The binder covered a surface of the human phospholipase D1 PX domain made up of a helix bearing exposed aromatic side chains, the proline-containing stretch that follows it, and a second helical patch near the domain's C-terminus. All structures and binding effects described here were computed, and experiments might show something different.

The target sequence was: IKAQVLEVERFTSTTRVPSINLYTIELTHGEFKWQVKRKFKHFQEFHRELLKYKAFIRIPIPTRRHTFRRQNVREEPREMPSLPRSSENMIREEQFLGRRKQLEDYLTKILKMPMYRNYHATTEFLDISQLS

The starting binder, a 122-residue nanobody (VHH), was: QVQLVESGGGLVQPGGSLRLSCAASGREAHLFSKLILAWFRQAPGQGLEAVATISASGGSTYYADSVKGRFTISRDNSKNTLYLQMNSLRAEDTAVYYCAARDASSPYGVYWGQGTLVTVSS

The predicted pose of the binder on its target:
Amino acid sequence: IKAQVLEVERFTSTTRVPSINLYTIELTHGEFKWQVKRKFKHFQEFHRELLKYKAFIRIPIPTRRHTFRRQNVREEPREMPSLPRSSENMIREEQFLGRRKQLEDYLTKILKMPMYRNYHATTEFLDISQLS
Amino acid sequence: QVQLVESGGGLVQPGGSLRLSCAASGREAHLFSKLILAWFRQAPGQGLEAVATISASGGSTYYADSVKGRFTISRDNSKNTLYLQMNSLRAEDTAVYYCAARDASSPYGVYWGQGTLVTVSS
Repeated sequence: IKAQVLEVERFTSTTRVPSINLYTIELTHGEFKWQVKRKFKHFQEFHRELLKYKAFIRIPIPTRRHTFRRQNVREEPREMPSLPRSSENMIREEQFLGRRKQLEDYLTKILKMPMYRNYHATTEFLDISQLS
Repeated sequence: QVQLVESGGGLVQPGGSLRLSCAASGREAHLFSKLILAWFRQAPGQGLEAVATISASGGSTYYADSVKGRFTISRDNSKNTLYLQMNSLRAEDTAVYYCAARDASSPYGVYWGQGTLVTVSS
């Protein structure tokens, strides 16, 4: 599965809420293509779900007779890619291309790692279940 | 997929006690007895800490050193419920407490609750 961040749309709220950027993500798997629209907040929530998943699979699992086995994490890619730290309301329009690329690179790294690609938070975030 | 909902959080004085519950529900709730269960917590500005874990049978438990002797994890498979008894609470126990479950038969079978806030303050 390949992900591209095709565009960003900025919406200015009439409330006191900062401007909202909406990212269009195109996914390709074989002959199938689909799109999802996500705010940066949704990327942050997704990232947090992946960090929770990583945290549980890395703790020692109790076994019978009070022994513990540590999950072997050396078989998987170890480093979680980071999200950009810049606030969304501080991103100027001339920086949109760079922001799209940062988010695209993030998704590309996630999708290269089977442990994250196949996790339910990923399939929900990218609507991968629509291939079924 | 298993839905987990925590309850029992609240405000308590140092030295006090609370009992947290985590109920499993959904179409796959019957899988509860096969799950490894855990409590995690996250204090403000801190990362996630594994507090306690319990095997599917309930025969094996693990506790973080910071809570040993004060906290007790238990499960009731007939009620699809996980518990955390917290005694002798301290200010440093203040955190959002999360229920988590893992299906050891699947590398991707990890489920999380939404969390319940525990505040220990005088």

Residues are numbered sequentially along each chain, not by an antibody scheme. At the outset, target Phe56 lay among binder Ala38, Phe40, Ala100, Arg102, Val110 and Trp112. CDR2 met target Pro62, Thr63 and Phe68, while CDR3 reached target Tyr53 and the patch from Met115 to His120. Each trial was made on the best design so far, called the current lead.

In trial 1, the Gly58→Asp variant was built from the starting design and was predicted to be the stronger binder. The glycine, in CDR2, had made no lasting contact, whereas the aspartate lay against target Arg64 and formed hydrogen bonds with it that involved the backbone of each residue. An acidic residue suits an arginine neighbour, although replacing a flexible glycine may also simply have steadied the loop. The variant became the current lead.

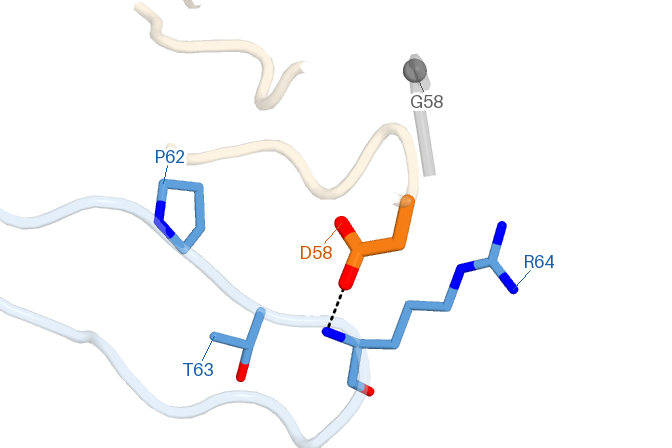
Gly58→Asp near target Pro62, Thr63 and Arg64, with the earlier binder superimposed on the new pose (old side chain gray, new side chain orange, target residues blue). These views use one predicted model apiece and draw its polar contacts as dashes; the discussion ignores those that don't recur across predictions.

In trial 2, when Leu35→Phe/Pro107→Ile was made, predicted binding went up. Neither residue at CDR1 position 35 engaged the target steadily. In CDR3, Ile107 kept the proline's backbone hydrogen bond to target Tyr53 but not its contact with target Arg74, and binder Ala38 drew away from target Phe56. These contacts did not explain the gain, and neither swap could be credited alone. Both were carried forward.

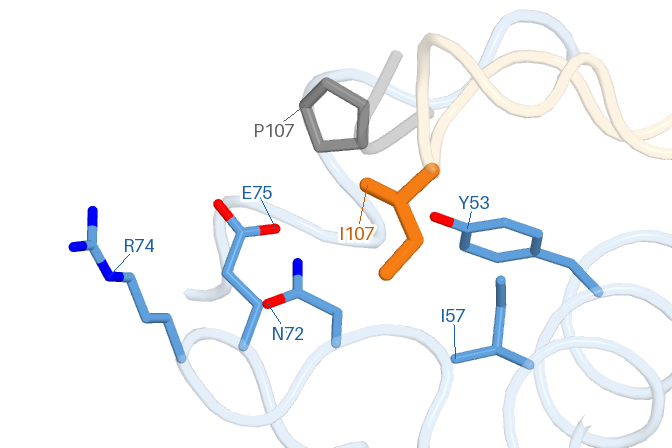
Pro107→Ile with target Tyr53, Ile57, Asn72, Arg74 and Glu75.

In trial 3, Asp58→Val was predicted to leave binding about unchanged from the current lead. Valine only grazed target Arg64 and lacked the aspartate's hydrogen bond to its backbone, while binder Ile107 picked up a contact with target Gln71. That hydrogen bond thus seemed dispensable, and the earlier gain may have owed more to the removal of glycine. Asp58 was retained.

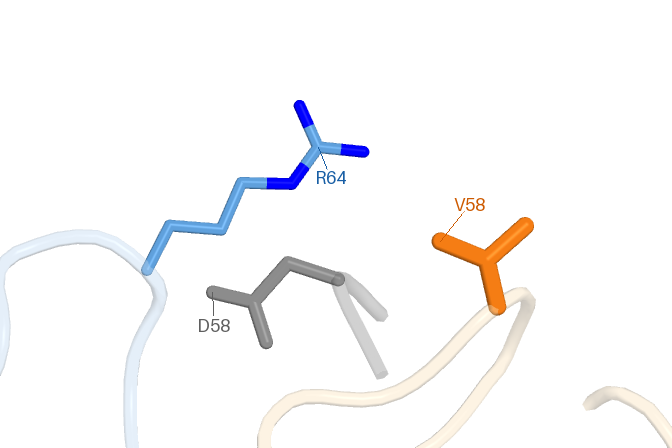
Asp58→Val beside target Arg64, with the earlier binder superimposed on the new pose.

In trial 4, the modelled interface of Asp58→Tyr/Tyr62→Leu/Val110→Tyr was worse than that of the current lead. In CDR2, Tyr58 lost hold of target Arg64, and Leu62 kept target Pro62 but exchanged Phe68 for Pro60. In CDR3, the bulkier Tyr110 reached target Ile57 and hydrogen-bonded to Gln71, but the backbone bond to target Tyr119 disappeared, as did that between binder Ile107 and target Tyr53. New side-chain contacts may have been poor compensation for backbone pairing, though no single swap could be blamed. None was kept.

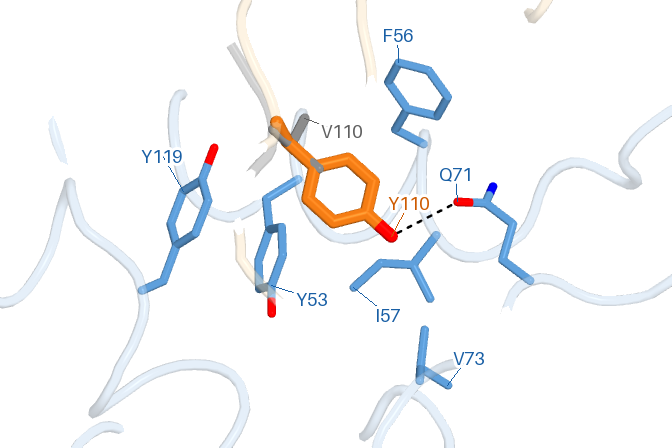
Val110→Tyr with target Tyr53, Phe56, Ile57, Gln71, Val73 and Tyr119.

In trial 5, the Asp58→Gln/Ile107→Val variant was predicted to bind about as well as the current lead. Gln58 still rested on target Arg64, without the hydrogen bond. Val107 preserved the backbone bond to target Tyr53 and touched target Asn72 and Val73. Proline, isoleucine and valine had all supported this bond, as befits a main-chain interaction. The current lead stood.

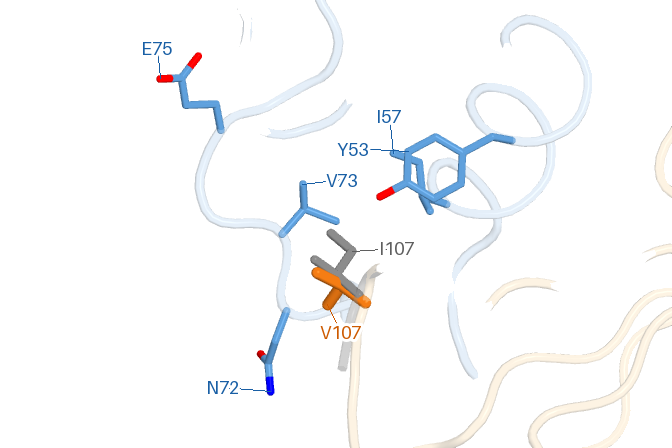
Ile107→Val with target Tyr53, Ile57, Asn72, Val73 and Glu75.

In trial 6, the Arg102→Ala variant was built from the current lead and was predicted to be by far the weaker binder. This CDR3 arginine had lain against target Phe56 and hydrogen-bonded to target Gln71, and alanine kept only the former contact. Binder Tyr108 also lost its hydrogen bond to target Asn118, and binder Ile36 and Tyr62 parted from target Phe56 and Phe68, respectively. A new salt bridge between binder Asp58 and target Arg64 did not make up the difference. Arginine's long stem and polar tip probably served both the aromatic ring and the amide beyond it. The swap was discarded.

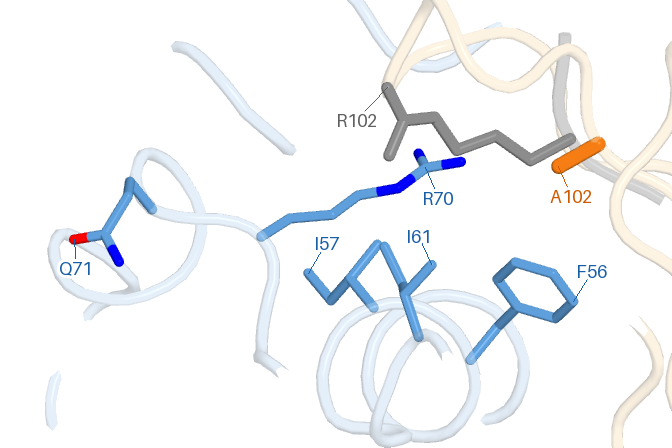
Arg102→Ala with target Phe56, Ile57, Ile61, Arg70 and Gln71.

In trial 7, when Leu31→Lys/Asp58→Gly/Val110→Ser was made, predicted binding fell sharply. Leu31, in CDR1, had no stable partner, but Asp58 had engaged target Arg64, and Val110 had sat against target Tyr53 and Phe56 while its backbone bonded to Tyr119 and His120. The variant could not be placed reliably on the target, so its contacts could not be interpreted. A looser CDR2 and a polar residue facing the aromatic rings were both plausible causes. The swaps were dropped.

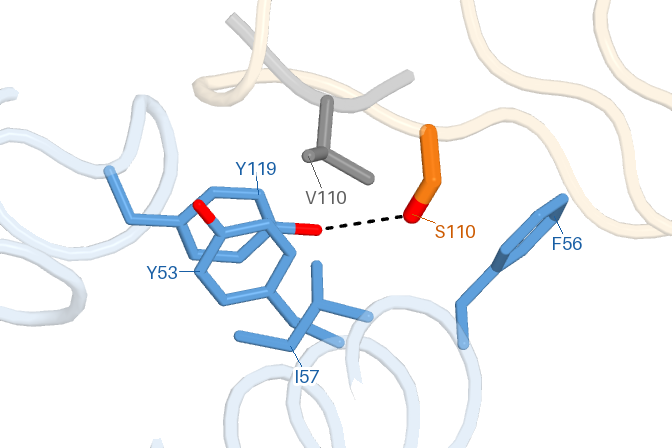
Val110→Ser with target Tyr53, Phe56, Ile57 and Tyr119.

In trial 8, Ala100→Trp/Val110→Glu/Tyr111→Ser was predicted to give a much poorer binder than the current lead. All three positions lay in CDR3, where Ala100 and Val110 had touched target Phe56 and Tyr111 had leaned on target His120. The variant's placement was again uncertain. A large ring and a negative charge beside Phe56 might have crowded the site and been costly to bury, but this remained conjecture. The current lead was unchanged.

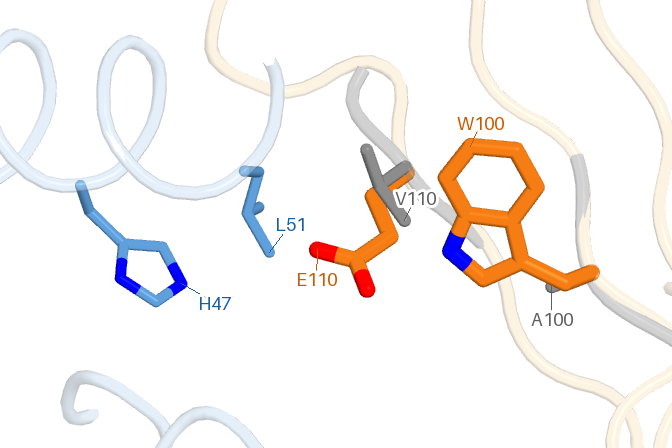
Val110→Glu and Ala100→Trp with target His47 and Leu51, the earlier binder being superimposed on the new pose.

In trial 9, the modelled interface of Thr61→Val was about equal to that of the current lead. Both side chains at this CDR2 position merely brushed target Pro62, so exchanging a hydroxyl for a methyl group presumably mattered little. Binder Asp58 regained a backbone hydrogen bond to target Arg64 without evident benefit. The swap was not adopted.

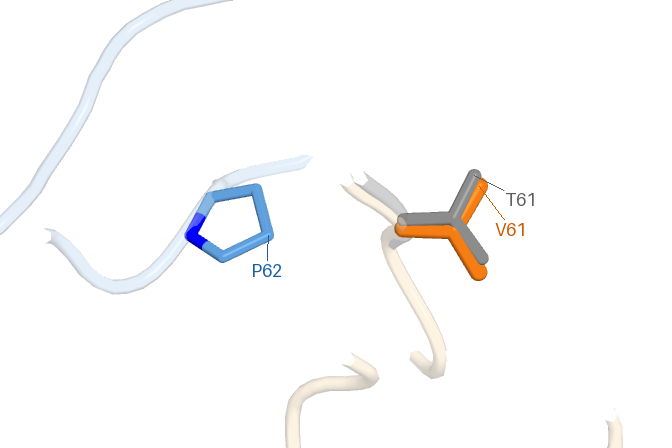
Thr61→Val beside target Pro62.

In trial 10, the Tyr62→Val/Ala100→Ile variant and the current lead were predicted to bind about equally well. Val62 maintained the tyrosine's contacts with target Pro62 and Phe68, suggesting that no aromatic ring was needed there. Ile100 touched target Phe56 as alanine had, while binder Ala38 replaced Ile36 against that ring. Neither swap was carried forward.

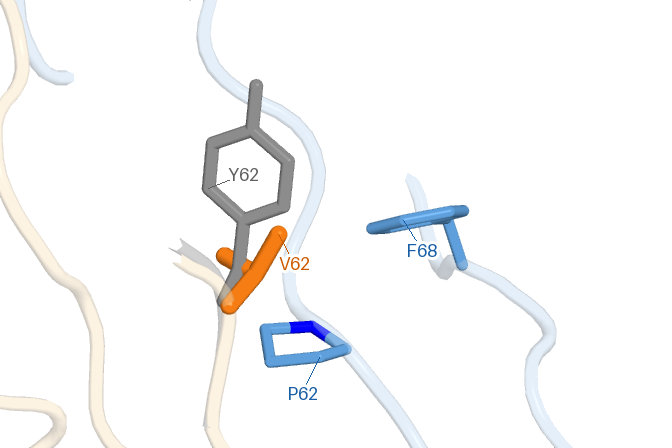
Tyr62→Val with target Pro62 and Phe68.

In trial 11, the Lys34→Ser/Asp103→Leu/Ser106→Asp variant was built from the current lead and was predicted to be the stronger binder. Position 34 in CDR1 and positions 103 and 106 in CDR3 made no persistent contact with the target before or after. The only new contact was between binder Ile107 and target Gln71, and it had also appeared in trial 3 without benefit. The contacts therefore left the gain unexplained, although an indirect effect on loop shape was possible. All three swaps entered the current lead.

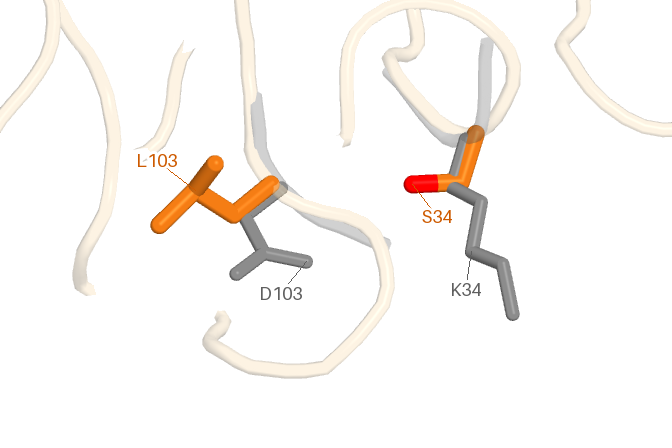
Lys34→Ser and Asp103→Leu, with no target residue near enough to be drawn.

In trial 12, when Ser55→Val/Val110→Met was made, predicted binding went down steeply. In CDR2, Val55 settled against target Pro62, which serine had only skimmed. Met110 still met target Tyr53 and Phe56 but lost the backbone bond to Tyr119. Hydrogen bonds from binder framework residues Gln42 and Tyr98 to target Arg48, and from binder Asp58 to target Arg64, also vanished. The longer methionine may have disturbed the seating of the binder despite being hydrophobic, though Val55 could also have contributed. Both swaps were rejected.

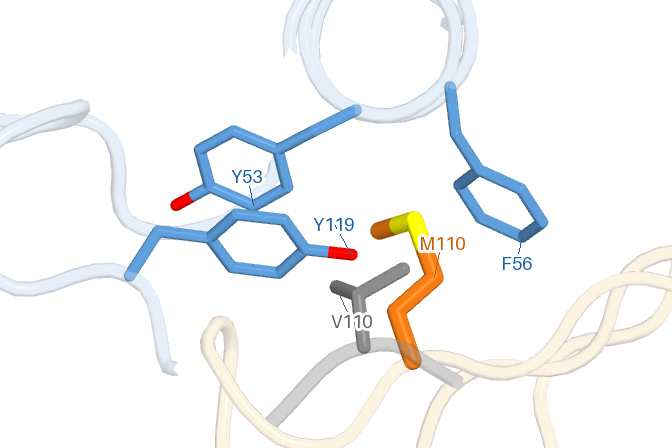
Val110→Met with target Tyr53, Phe56 and Tyr119.

In trial 13, Asp58→Glu/Tyr62→Lys was predicted to leave binding much as it was. Glu58 had no regular contact with target Arg64, whereas Lys62 kept target Pro62 and Phe68 and added Pro60, probably through its aliphatic stem. The framework bonds to target Arg48 were lost here too, which argued against their loss alone explaining the preceding result. The current lead was retained.

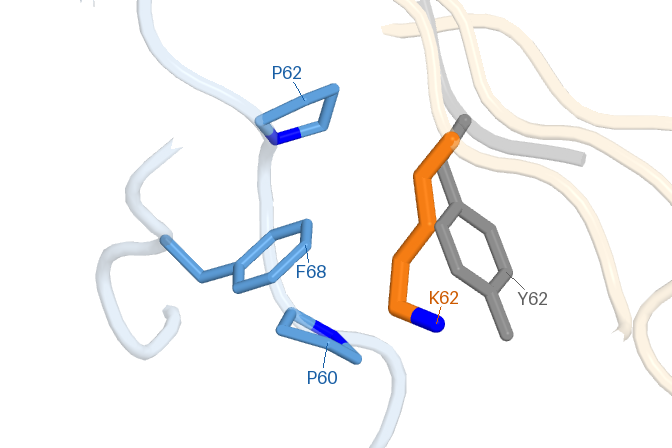
Tyr62→Lys with target Pro60, Pro62 and Phe68.

In trial 14, the modelled interface of Asp58→Gly/Val110→Ser was far worse than that of the current lead. Gly58 let go of target Arg64, and neighbouring binder Ser60 lost its hydrogen bond to that residue's backbone. Ser110 still touched target Phe56 and bonded to His120, but it left Tyr53, and a side-chain hydrogen bond to Tyr119 replaced the backbone one. Reversing the swap from trial 1 probably cost something, and reduced nonpolar cover of the aromatic pair may have added to it. Neither swap was kept.

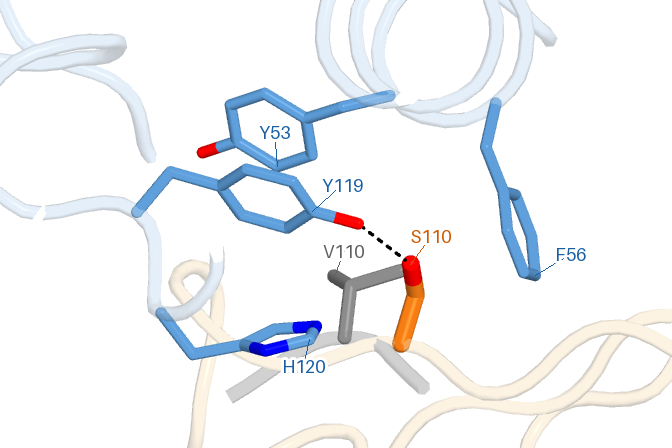
Val110→Ser with target Tyr53, Phe56, Tyr119 and His120.

In trial 15, the Ser60→Thr/Arg102→Ser/Tyr108→Met variant was predicted to bind much worse than the current lead. The binder shifted on the target. In CDR2, Thr60 gave up the serine's contacts with target Pro62, Thr63 and Arg64 and only grazed Ile61. In CDR3, Ser102 kept target Phe56 but not the hydrogen bond to Gln71, and Met108 traded target Met115 for Arg70 and touched Asn118 without bonding to it. The result was consistent with the cost of removing Arg102 in trial 6, although the three effects could not be separated. The variant was set aside.

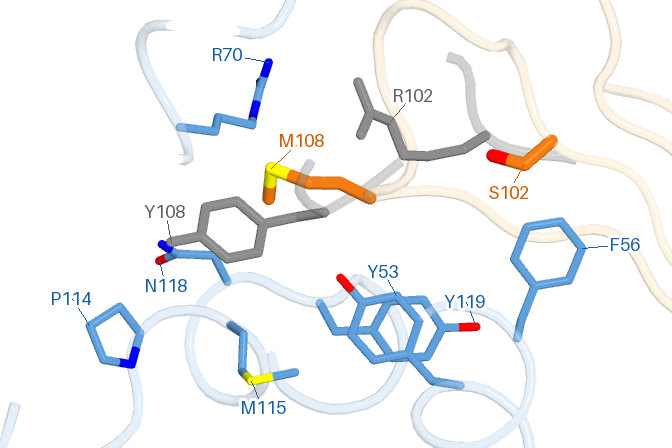
Tyr108→Met and Arg102→Ser with target Tyr53, Phe56, Arg70, Pro114, Met115, Asn118 and Tyr119.

The best design overall was that of trial 11, carrying Lys34→Ser/Leu35→Phe/Gly58→Asp/Asp103→Leu/Ser106→Asp/Pro107→Ile. It was predicted to bind far better than the starting nanobody, and its interface was modelled with confidence.

Its sequence was: QVQLVESGGGLVQPGGSLRLSCAASGREAHLFSSFILAWFRQAPGQGLEAVATISASDGSTYYADSVKGRFTISRDNSKNTLYLQMNSLRAEDTAVYYCAARLASDIYGVYWGQGTLVTVSS

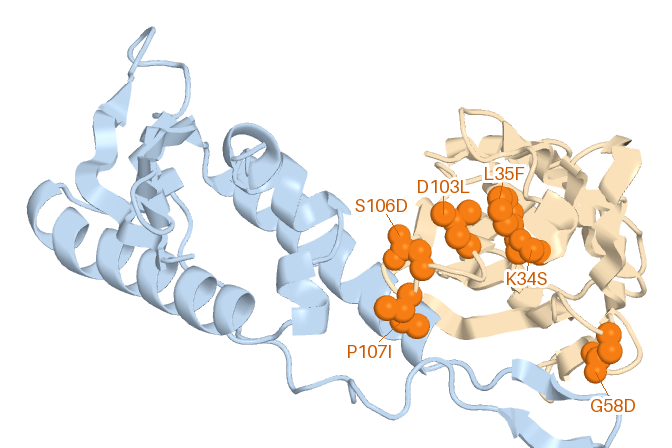
The whole final complex, with the target in pale blue, the binder in pale orange and the side chains that differ from the start as orange spheres.

Taken together, the predictions favored a binder that enclosed target Phe56 with nonpolar surface, supplied here by Ile36, Phe40, Ala100, Val110 and Trp112. The clearest single preference was for binder Arg102, long enough to lie on that ring and hydrogen-bond to target Gln71. At binder position 110 they appeared to favor a compact, branched hydrophobic residue against target Tyr53 and Phe56, with its backbone bonded to Tyr119 and His120. Every variant lacking this valine fared worse, although each carried other swaps. Binder Tyr108 at target Met115 and Asn118, and binder Ser60 along target Pro62 to Arg64, extended the interface but were never tested alone.

The predictions were more permissive at binder position 58, where valine, glutamine or glutamate could stand in for aspartate, and at position 62, where tyrosine, valine or lysine could span target Pro62 and Phe68. They also rewarded some loop changes away from direct contact. They weighed against glycine at 58, a short side chain at 102 and, less certainly, a bulky, polar or charged residue at 110.